Researcher: The binder covers a patch of an FMN-binding protein from Betaproteobacteria, where a loop lies beside helices and strands. The design is a minibinder of 83 residues.

Target, possibly one domain of the protein: MLFAFCTNSYAQQFYTIEEAQKAVFHEADRFKLHPIVLTNDQTSKIKKSSSTGTPIPDKRIWQVIKADKLIGWFVVDEVYGKHEFITYAVGINLDGTVRMIDIMDYRETYGYQVREESWRQQFIGKNVSASLKLDNGIDNISGATLSCKHLADGVKRVLTLYDTALKNIN

Starting binder: QSPEDAERIDRQTQLAAFYEREFKRLAPRVNFRGLIRRIRRNLRRLKRMLKKPFISRREIRRIDRLLDKVERELDRLEELANQ

Structure prediction before any mutation:
């Protein structure tokens, strides 16, 4: 029997979906999965909103509920950094503004600063009309430009998804 | 032209990386590696063509045709992923 000492693998996942839900919407009573079927027009609009190349996260959407009332939306999305994928969550208030983003899985060699509140808080309060571009609304991190760009592009895409497919649901 | 083409290449690059990861989990019986290699070669060629200091009208048409070709190759990967 081959027995090798297990070296600790680099820990790459920081949050489960449930942990990210609680971190972003700590006051919520429950999260209700809300998969959607997009029309061709909605899909086209979302694809045009940014250069994000990963699949649209139409099956990873939750209604955020407190006291039997909808208080917001929670979306798990994935973008490509430079060499690895980044899994992140976007909390959206009922008015369509970003409540917060959270980085759930980050495997790039550089750019861990995207997990810091000081970088992530730049997204708070932005809506689908806001500038979400590096050096025009979102600060870059030296050595992590693609990760920052692709995260900002991803958030723009999620806000466009909200605007075209979620905002009119009560 | 050039900023829009750069954004399209960036999207295609991300999508190619996504399918490569998804197909690595499939059994080796699915022949995706040749198609991924071709897509990556074409994306590298596109990136080189956009870096040139002058891009002629003829070269712009070639860039557009190659972007469309990469799009069709990615559509084939999507179809394979949905079987």
């Amino acid at each position: 029997m081959l027995f090798a000492f297990c070296t600790n693998s680099y820990a790459q996942q920081f949050y489960t979906i449930e942990e990210a839900q609680k971190a972003v919407f700590h006051e919520a009573d429950r999260f209700k999965l809300h998969p959607i079927v997009l029309t061709n027009d909605q899909t086209s609009k979302i694809k045009k909103s940014s250069s994000t190349g990963t699949p649209i996260p139409d099956k990873r959407i939750w209604q955020v509920i407190k006291a039997d009332k909808l208080i917001g939306w929670f979306v798990v999305d994935e973008v490509y950094g430079k060499h690895e994928f980044i899994t992140y969550a976007v909390g959206i208030n009922l008015d369509g503004t970003v409540r917060m983003i959270d980085i759930m899985d980050y495997r790039e060699t550089y750019g861990y600063q995207v997990r810091e509140e000081s970088w992530r808080q730049q997204f708070i309060g932005k809506n689908v009309s806001a500038s979400l571009k590096l050096d025009n609304g979102i600060d870059n991190i030296s050595g992590a430009t693609l990760s920052c760009k692709h995260l900002a592009d991803g958030v723009k895409r999620v806000l466009t998804l909200y605007d075209t497919a979620l905002k009119n649901i009560n | 032209q050039s900023p829009e083409d750069a954004e399209r290449i960036d999207r295609q690059t991300q999508l190619a990386a996504f399918y490569e990861r998804e197909f690595k989990r499939l059994a080796p019986r699915v022949n995706f590696r040749g198609l991924i290699r071709r897509i990556r070669r074409n994306l590298r060629r596109l990136k080189r063509m956009l870096k040139k200091p002058f891009i002629s009208r003829r070269e712009i048409r070639r860039i557009d045709r190659l972007l469309d070709k990469v799009e069709r190759e990615l559509d084939r990967l999507e179809e394979l992923a949905n079987q």

What forms that surface?

Modeller: The target offers a loop from Ser50 to Pro55, strand residues Glu78, Tyr80 and Phe85, and helical Lys47, Lys149, His150 and Asp153. The binder meets it with its first helix. All structures and binding effects here come from computation, not measurement.

Researcher: What does Glu7Arg + Arg21Tyr do to the starting binder?

Modeller: Predicted affinity decreases sharply, and the variant cannot be placed reliably. Originally, Glu7 forms a salt bridge with target Lys149, and Arg21 with target Glu78. Arginine would repel that lysine, and tyrosine lacks the charge to pair with the glutamate. The starting design remains the incumbent, our best so far.

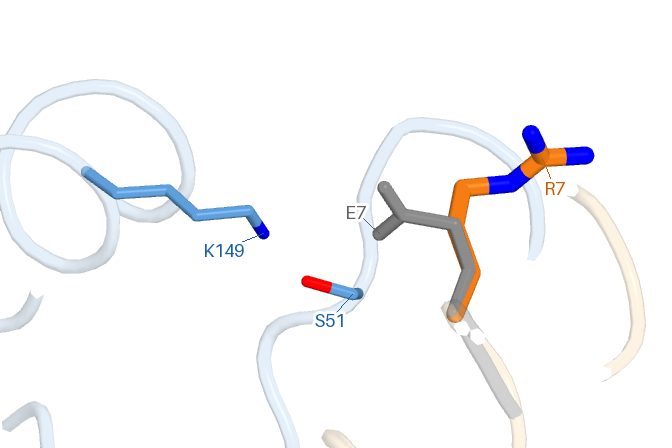
Glu7Arg overlaid on the earlier pose near target Ser51 and Lys149, with the old side chain gray, the new orange and target residues blue. Here and below, any dashes link polar atoms that lie close in one sampled model; the text follows the consensus of the predictions, so the two can differ.

Researcher: How about Arg11Gln + Phe18Trp?

Modeller: This is expected to be a stronger binder and becomes the incumbent. Arg11 rests against the target loop, whereas Gln11 hydrogen-bonds to the backbone of target Lys47 and Thr52. Trp18 keeps phenylalanine's contacts with target Pro55 and Phe85, using a broader ring. The new hydrogen bonds plausibly help, but the trial cannot divide the credit.

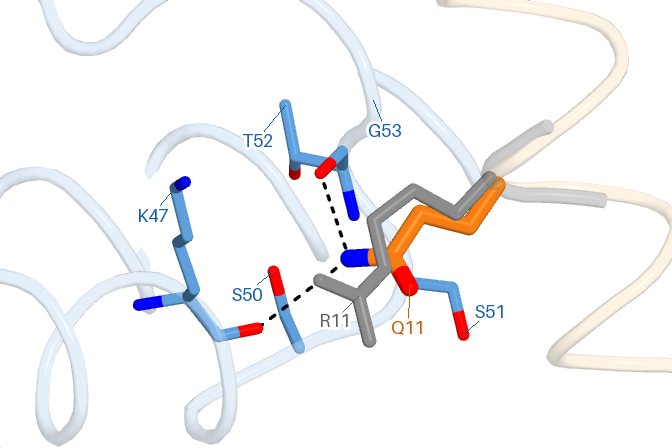
Arg11Gln beside target Lys47, Ser51 and Thr52.

Researcher: And Asp10Gln + Trp18Leu?

Modeller: The pair is predicted to destabilize the complex severely, leaving no trustworthy placement. The incumbent's Asp10 forms a salt bridge with target Lys149 and a hydrogen bond with His150. Glutamine gives up that charge, while leucine offers less surface than tryptophan to target Pro55 and Phe85. Either could matter.

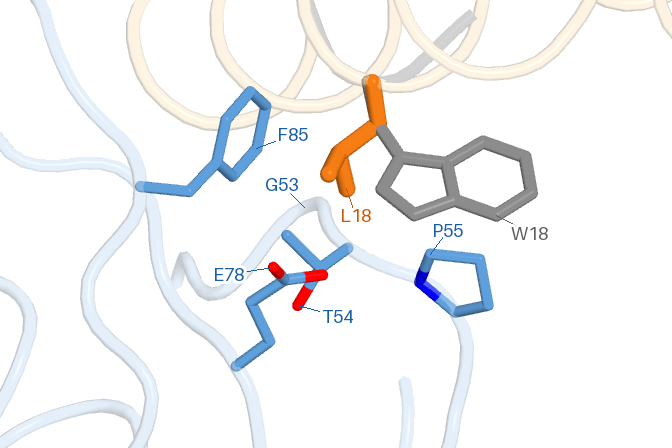
Trp18Leu overlaid on the earlier pose near target Pro55 and Phe85.

Researcher: What follows from Glu7Thr + Asp10Asn?

Modeller: A large decrease in predicted affinity, with the binding position uncertain. Both original acids pair with target Lys149, though they also lie near the negative Asp153. Neutralizing them would relieve that repulsion but remove the salt bridges, apparently a poor exchange.

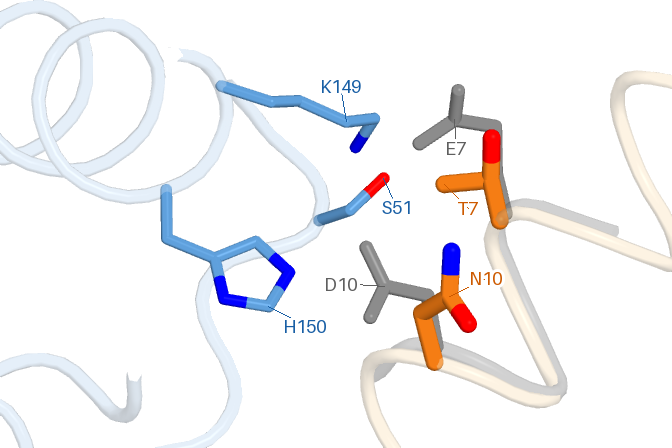
Glu7Thr + Asp10Asn overlaid on the earlier pose near target Ser51, Lys149 and His150.

Researcher: What about Gln11His + Leu15Gly?

Modeller: Expect a much weaker binder, with no dependable model of the complex. Histidine may not reach the target backbone as Gln11 does. Glycine removes the side chain touching target Gly53, and it also tends to loosen helices.

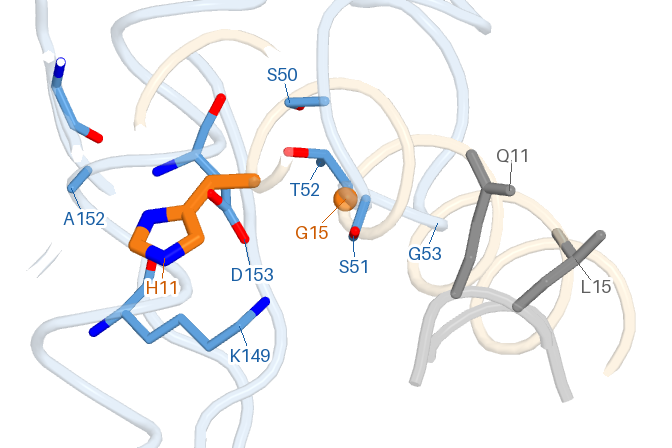
Gln11His + Leu15Gly overlaid on the earlier pose near target Ser51, Thr52 and Gly53.

Researcher: How does Ala6Glu + Gln11Glu fare?

Modeller: Predicted affinity decreases, so the incumbent stays. Binder position 6 has no steady target contact before or after. Glu11 still touches target Ser51 but loses the backbone hydrogen bonds, probably because a carboxylate cannot donate to carbonyl oxygens as an amide can. The binder's Gln14 also loses contact with target Thr52, while Trp18 gains one with target Glu78.

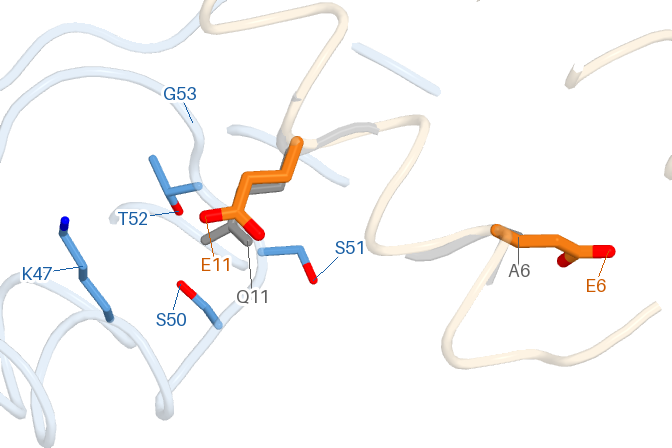
Ala6Glu + Gln11Glu with target Lys47, Ser51 and Thr52.

Researcher: And Gln14Glu + Arg21Ser?

Modeller: These are predicted to destabilize the complex greatly, and its arrangement is unresolved. Gln14 normally hydrogen-bonds to the backbone of target Ser51 and Gly53 while nestling against Tyr80 and His150. Glutamate would put a charge in that snug site, and serine cannot replace Arg21's salt bridge.

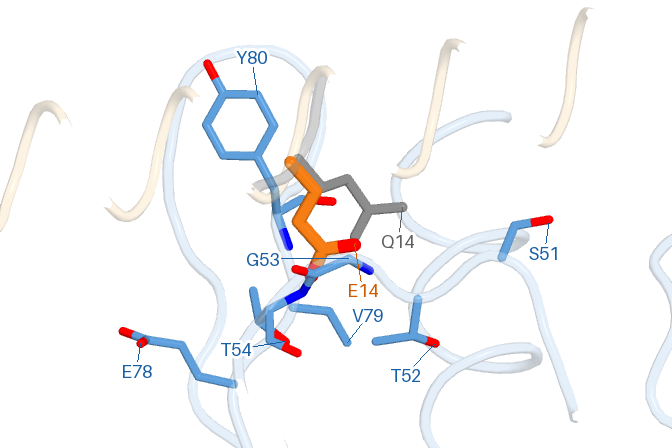
Gln14Glu overlaid on the earlier pose near target Ser51, Gly53 and Tyr80.

Researcher: What happens with Gln11Tyr + Gln14His?

Modeller: The variant is expected to be a far weaker binder, and no convincing pose emerges. Both glutamines hydrogen-bond to the target's backbone. Rigid rings may be unable to present their polar atoms at the same angles.

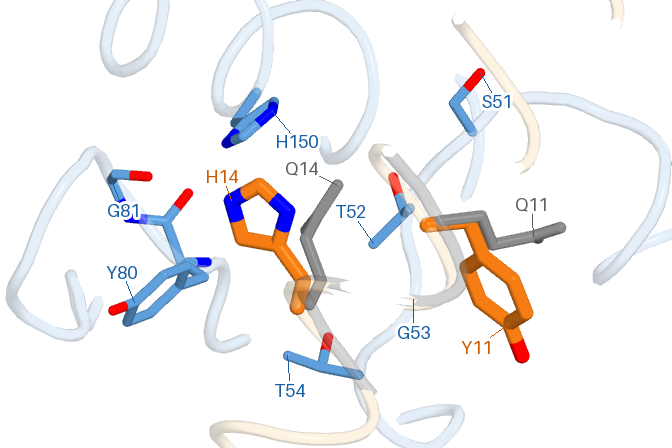
Gln11Tyr + Gln14His overlaid on the earlier pose near target Ser51, Gly53 and Tyr80.

Researcher: What of Gln11Leu + Arg21Lys?

Modeller: Predicted affinity decreases steeply, and the docking is unreliable. Leucine's side chain cannot make Gln11's hydrogen bonds. Lysine keeps the positive charge but is shorter than arginine, so it might meet target Glu78 and Phe85 less well. Their separate effects are unknown.

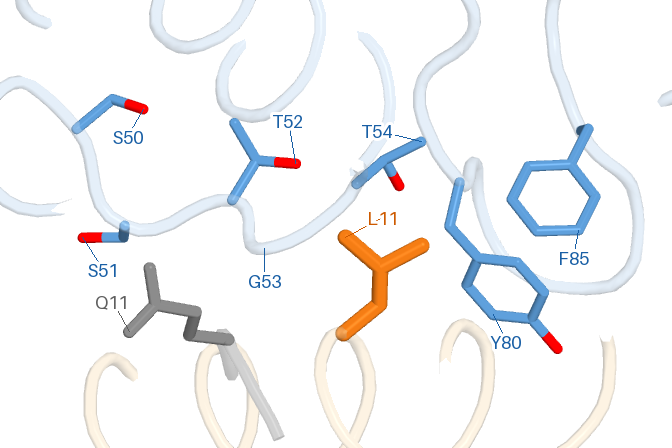
Gln11Leu with target Ser50, Ser51 and Thr52.

Researcher: How does Gln11His + Gln14Tyr compare?

Modeller: It should be a much weaker binder by prediction. His11 only grazes the target loop, without glutamine's hydrogen bonds. Tyr14 gains contact with target Thr54 and Val79 and bonds to the backbone of Tyr80, but gives up the bonds to Ser51 and Gly53. The binder's Glu7 also stops nestling against target Ser51. The new contacts seem not to repay a looser hold on the loop.

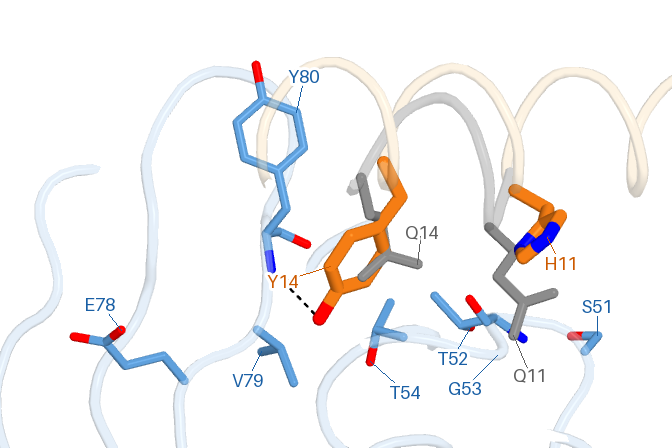
Gln11His + Gln14Tyr with target Ser51, Gly53, Val79 and Tyr80.

Researcher: And Glu7Ile + Gln11Ile?

Modeller: The computed result is a heavily destabilized complex of uncertain geometry. Glu7 hydrogen-bonds to target Ser51 besides pairing with Lys149, and Gln11 bonds to the backbone nearby. Hydrocarbon side chains would leave those polar groups without their partners.

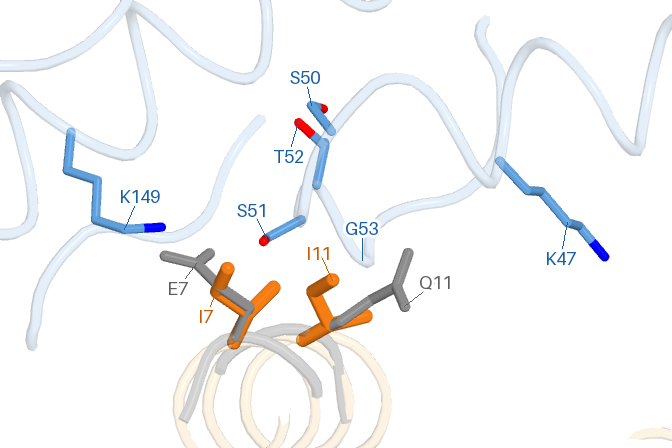
Glu7Ile + Gln11Ile overlaid on the earlier pose near target Lys47, Ser51 and Lys149.

Researcher: What does Asp10Ser + Arg21Phe give?

Modeller: A large decrease in predicted affinity. Ser10 merely brushes target Ser51, losing aspartate's links to Lys149 and His150. Phe21 still touches target Phe85 but cannot form a salt bridge with Glu78. Elsewhere in the binder, Glu7 loses its salt bridge and Gln14 parts from target His150, although Leu15 reaches target Pro55. The disruption thus extends beyond the substituted residues.

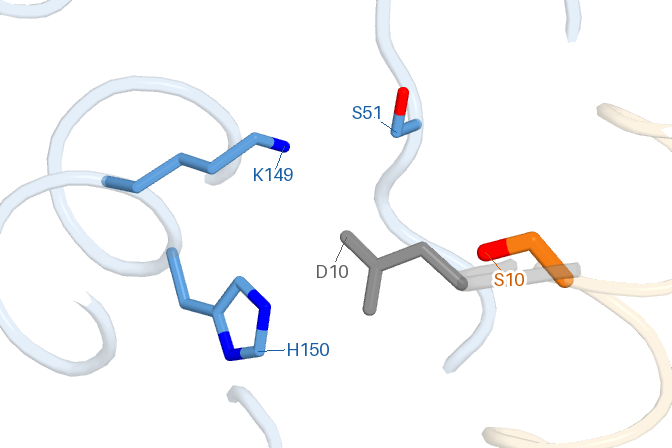
Asp10Ser with target Ser51, Lys149 and His150.

Researcher: What about Glu7Asp + Gln11Ile?

Modeller: This is expected to be a far weaker binder, with no credible placement. Aspartate keeps the charge but may fall short of target Ser51 and Lys149. Since isoleucine also removes Gln11's amide, the trial does not show whether the shorter acid is tolerable alone.

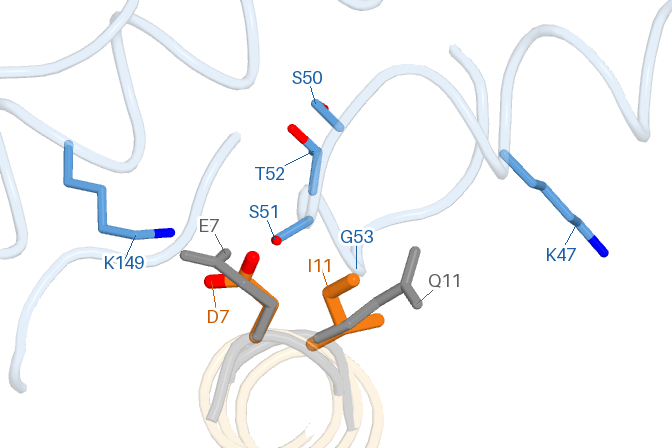
Glu7Asp + Gln11Ile overlaid on the earlier pose near target Lys47, Ser51 and Lys149.

Researcher: And Lys51Glu + Glu71Lys?

Modeller: Predicted affinity increases, and this becomes the incumbent. The positions lie in the binder's second and third helices, and neither steadily touches the target before or after. Trp18 gains contact with target Glu78, but that also occurs with Ala6Glu + Gln11Glu. The contacts do not clearly explain the gain.

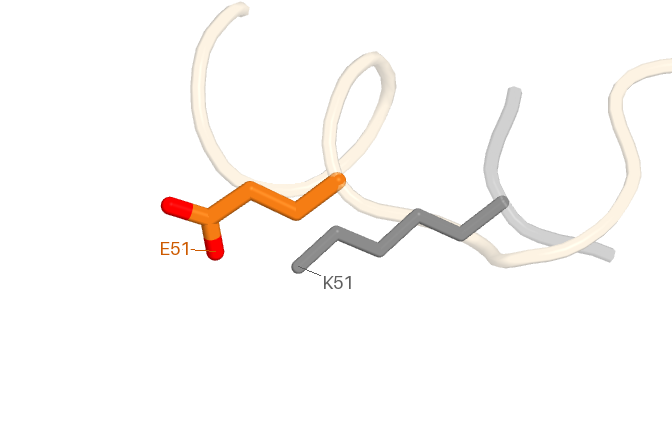
Lys51Glu with the old binder overlaid on the new pose and no target residue close enough to draw.

Researcher: How does Glu7Phe + Arg21Glu fare?

Modeller: It is predicted to destabilize the complex drastically, leaving the pose in doubt. Phenylalanine cannot supply Glu7's salt bridge or hydrogen bond, and Glu21 would face target Glu78 with a like charge where arginine attracts it.

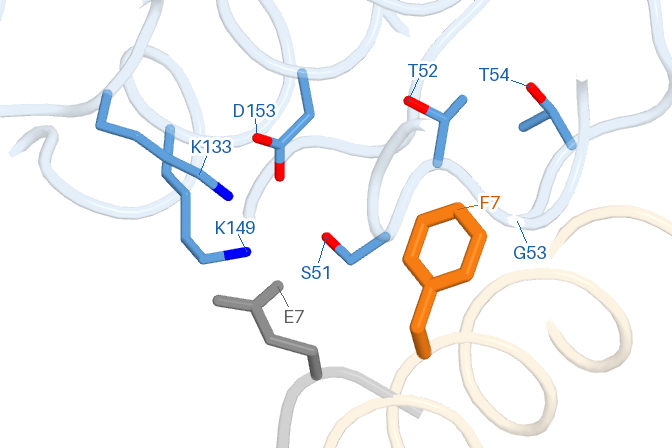
Glu7Phe overlaid on the earlier pose near target Ser51, Lys149 and Asp153.

Researcher: What happens with Ala17Val + Trp18Leu?

Modeller: Predicted affinity decreases greatly. Val17 touches target Tyr80 and Phe85 as alanine does. Leu18 retains target Pro55 and Phe85 but misses Thr54 and Glu78, which tryptophan reaches. The binder's Gln11 loses its bond to target Lys47, and Gln14 its contact with target Tyr80. Valine's bulk may shift the helix, or leucine may support it less well.

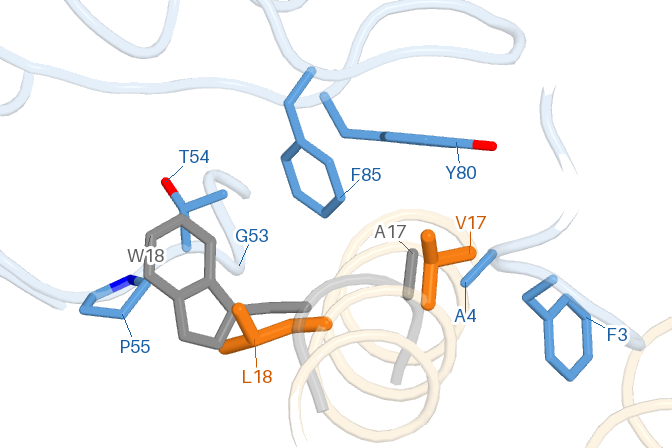
Ala17Val + Trp18Leu with target Thr54, Pro55, Tyr80 and Phe85.

Researcher: Which design is best overall?

Modeller: The one carrying Arg11Gln + Phe18Trp + Lys51Glu + Glu71Lys. It is expected to be a much stronger binder than the start, and its interface is predicted with confidence.

Final binder: QSPEDAERIDQQTQLAAWYEREFKRLAPRVNFRGLIRRIRRNLRRLKRMLEKPFISRREIRRIDRLLDKVKRELDRLEELANQ

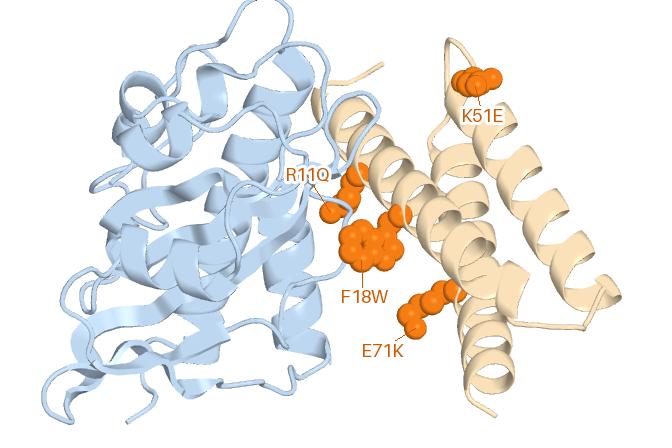
The whole final complex, with the target pale blue, the binder pale orange and side chains differing from the start as orange spheres.

Researcher: What does this target want from a binder?

Modeller: The predictions favor a helix with acids at binder positions 7 and 10, facing target Lys149 and hydrogen-bonding to Ser51 and His150. Glutamines at 11 and 14 suit the backbone in and beside the target loop, with Leu15 against target Gly53. Small Ala17 fits against target Tyr80 and Phe85, broad Trp18 spans target Thr54, Pro55, Glu78 and Phe85, and Arg21 pairs with target Glu78.

They disfavor removing or reversing those charges, replacing the glutamines with acids, rings or hydrocarbon side chains, and shrinking position 18 to leucine. Because every substitution comes paired with another, each single-position preference remains an inference.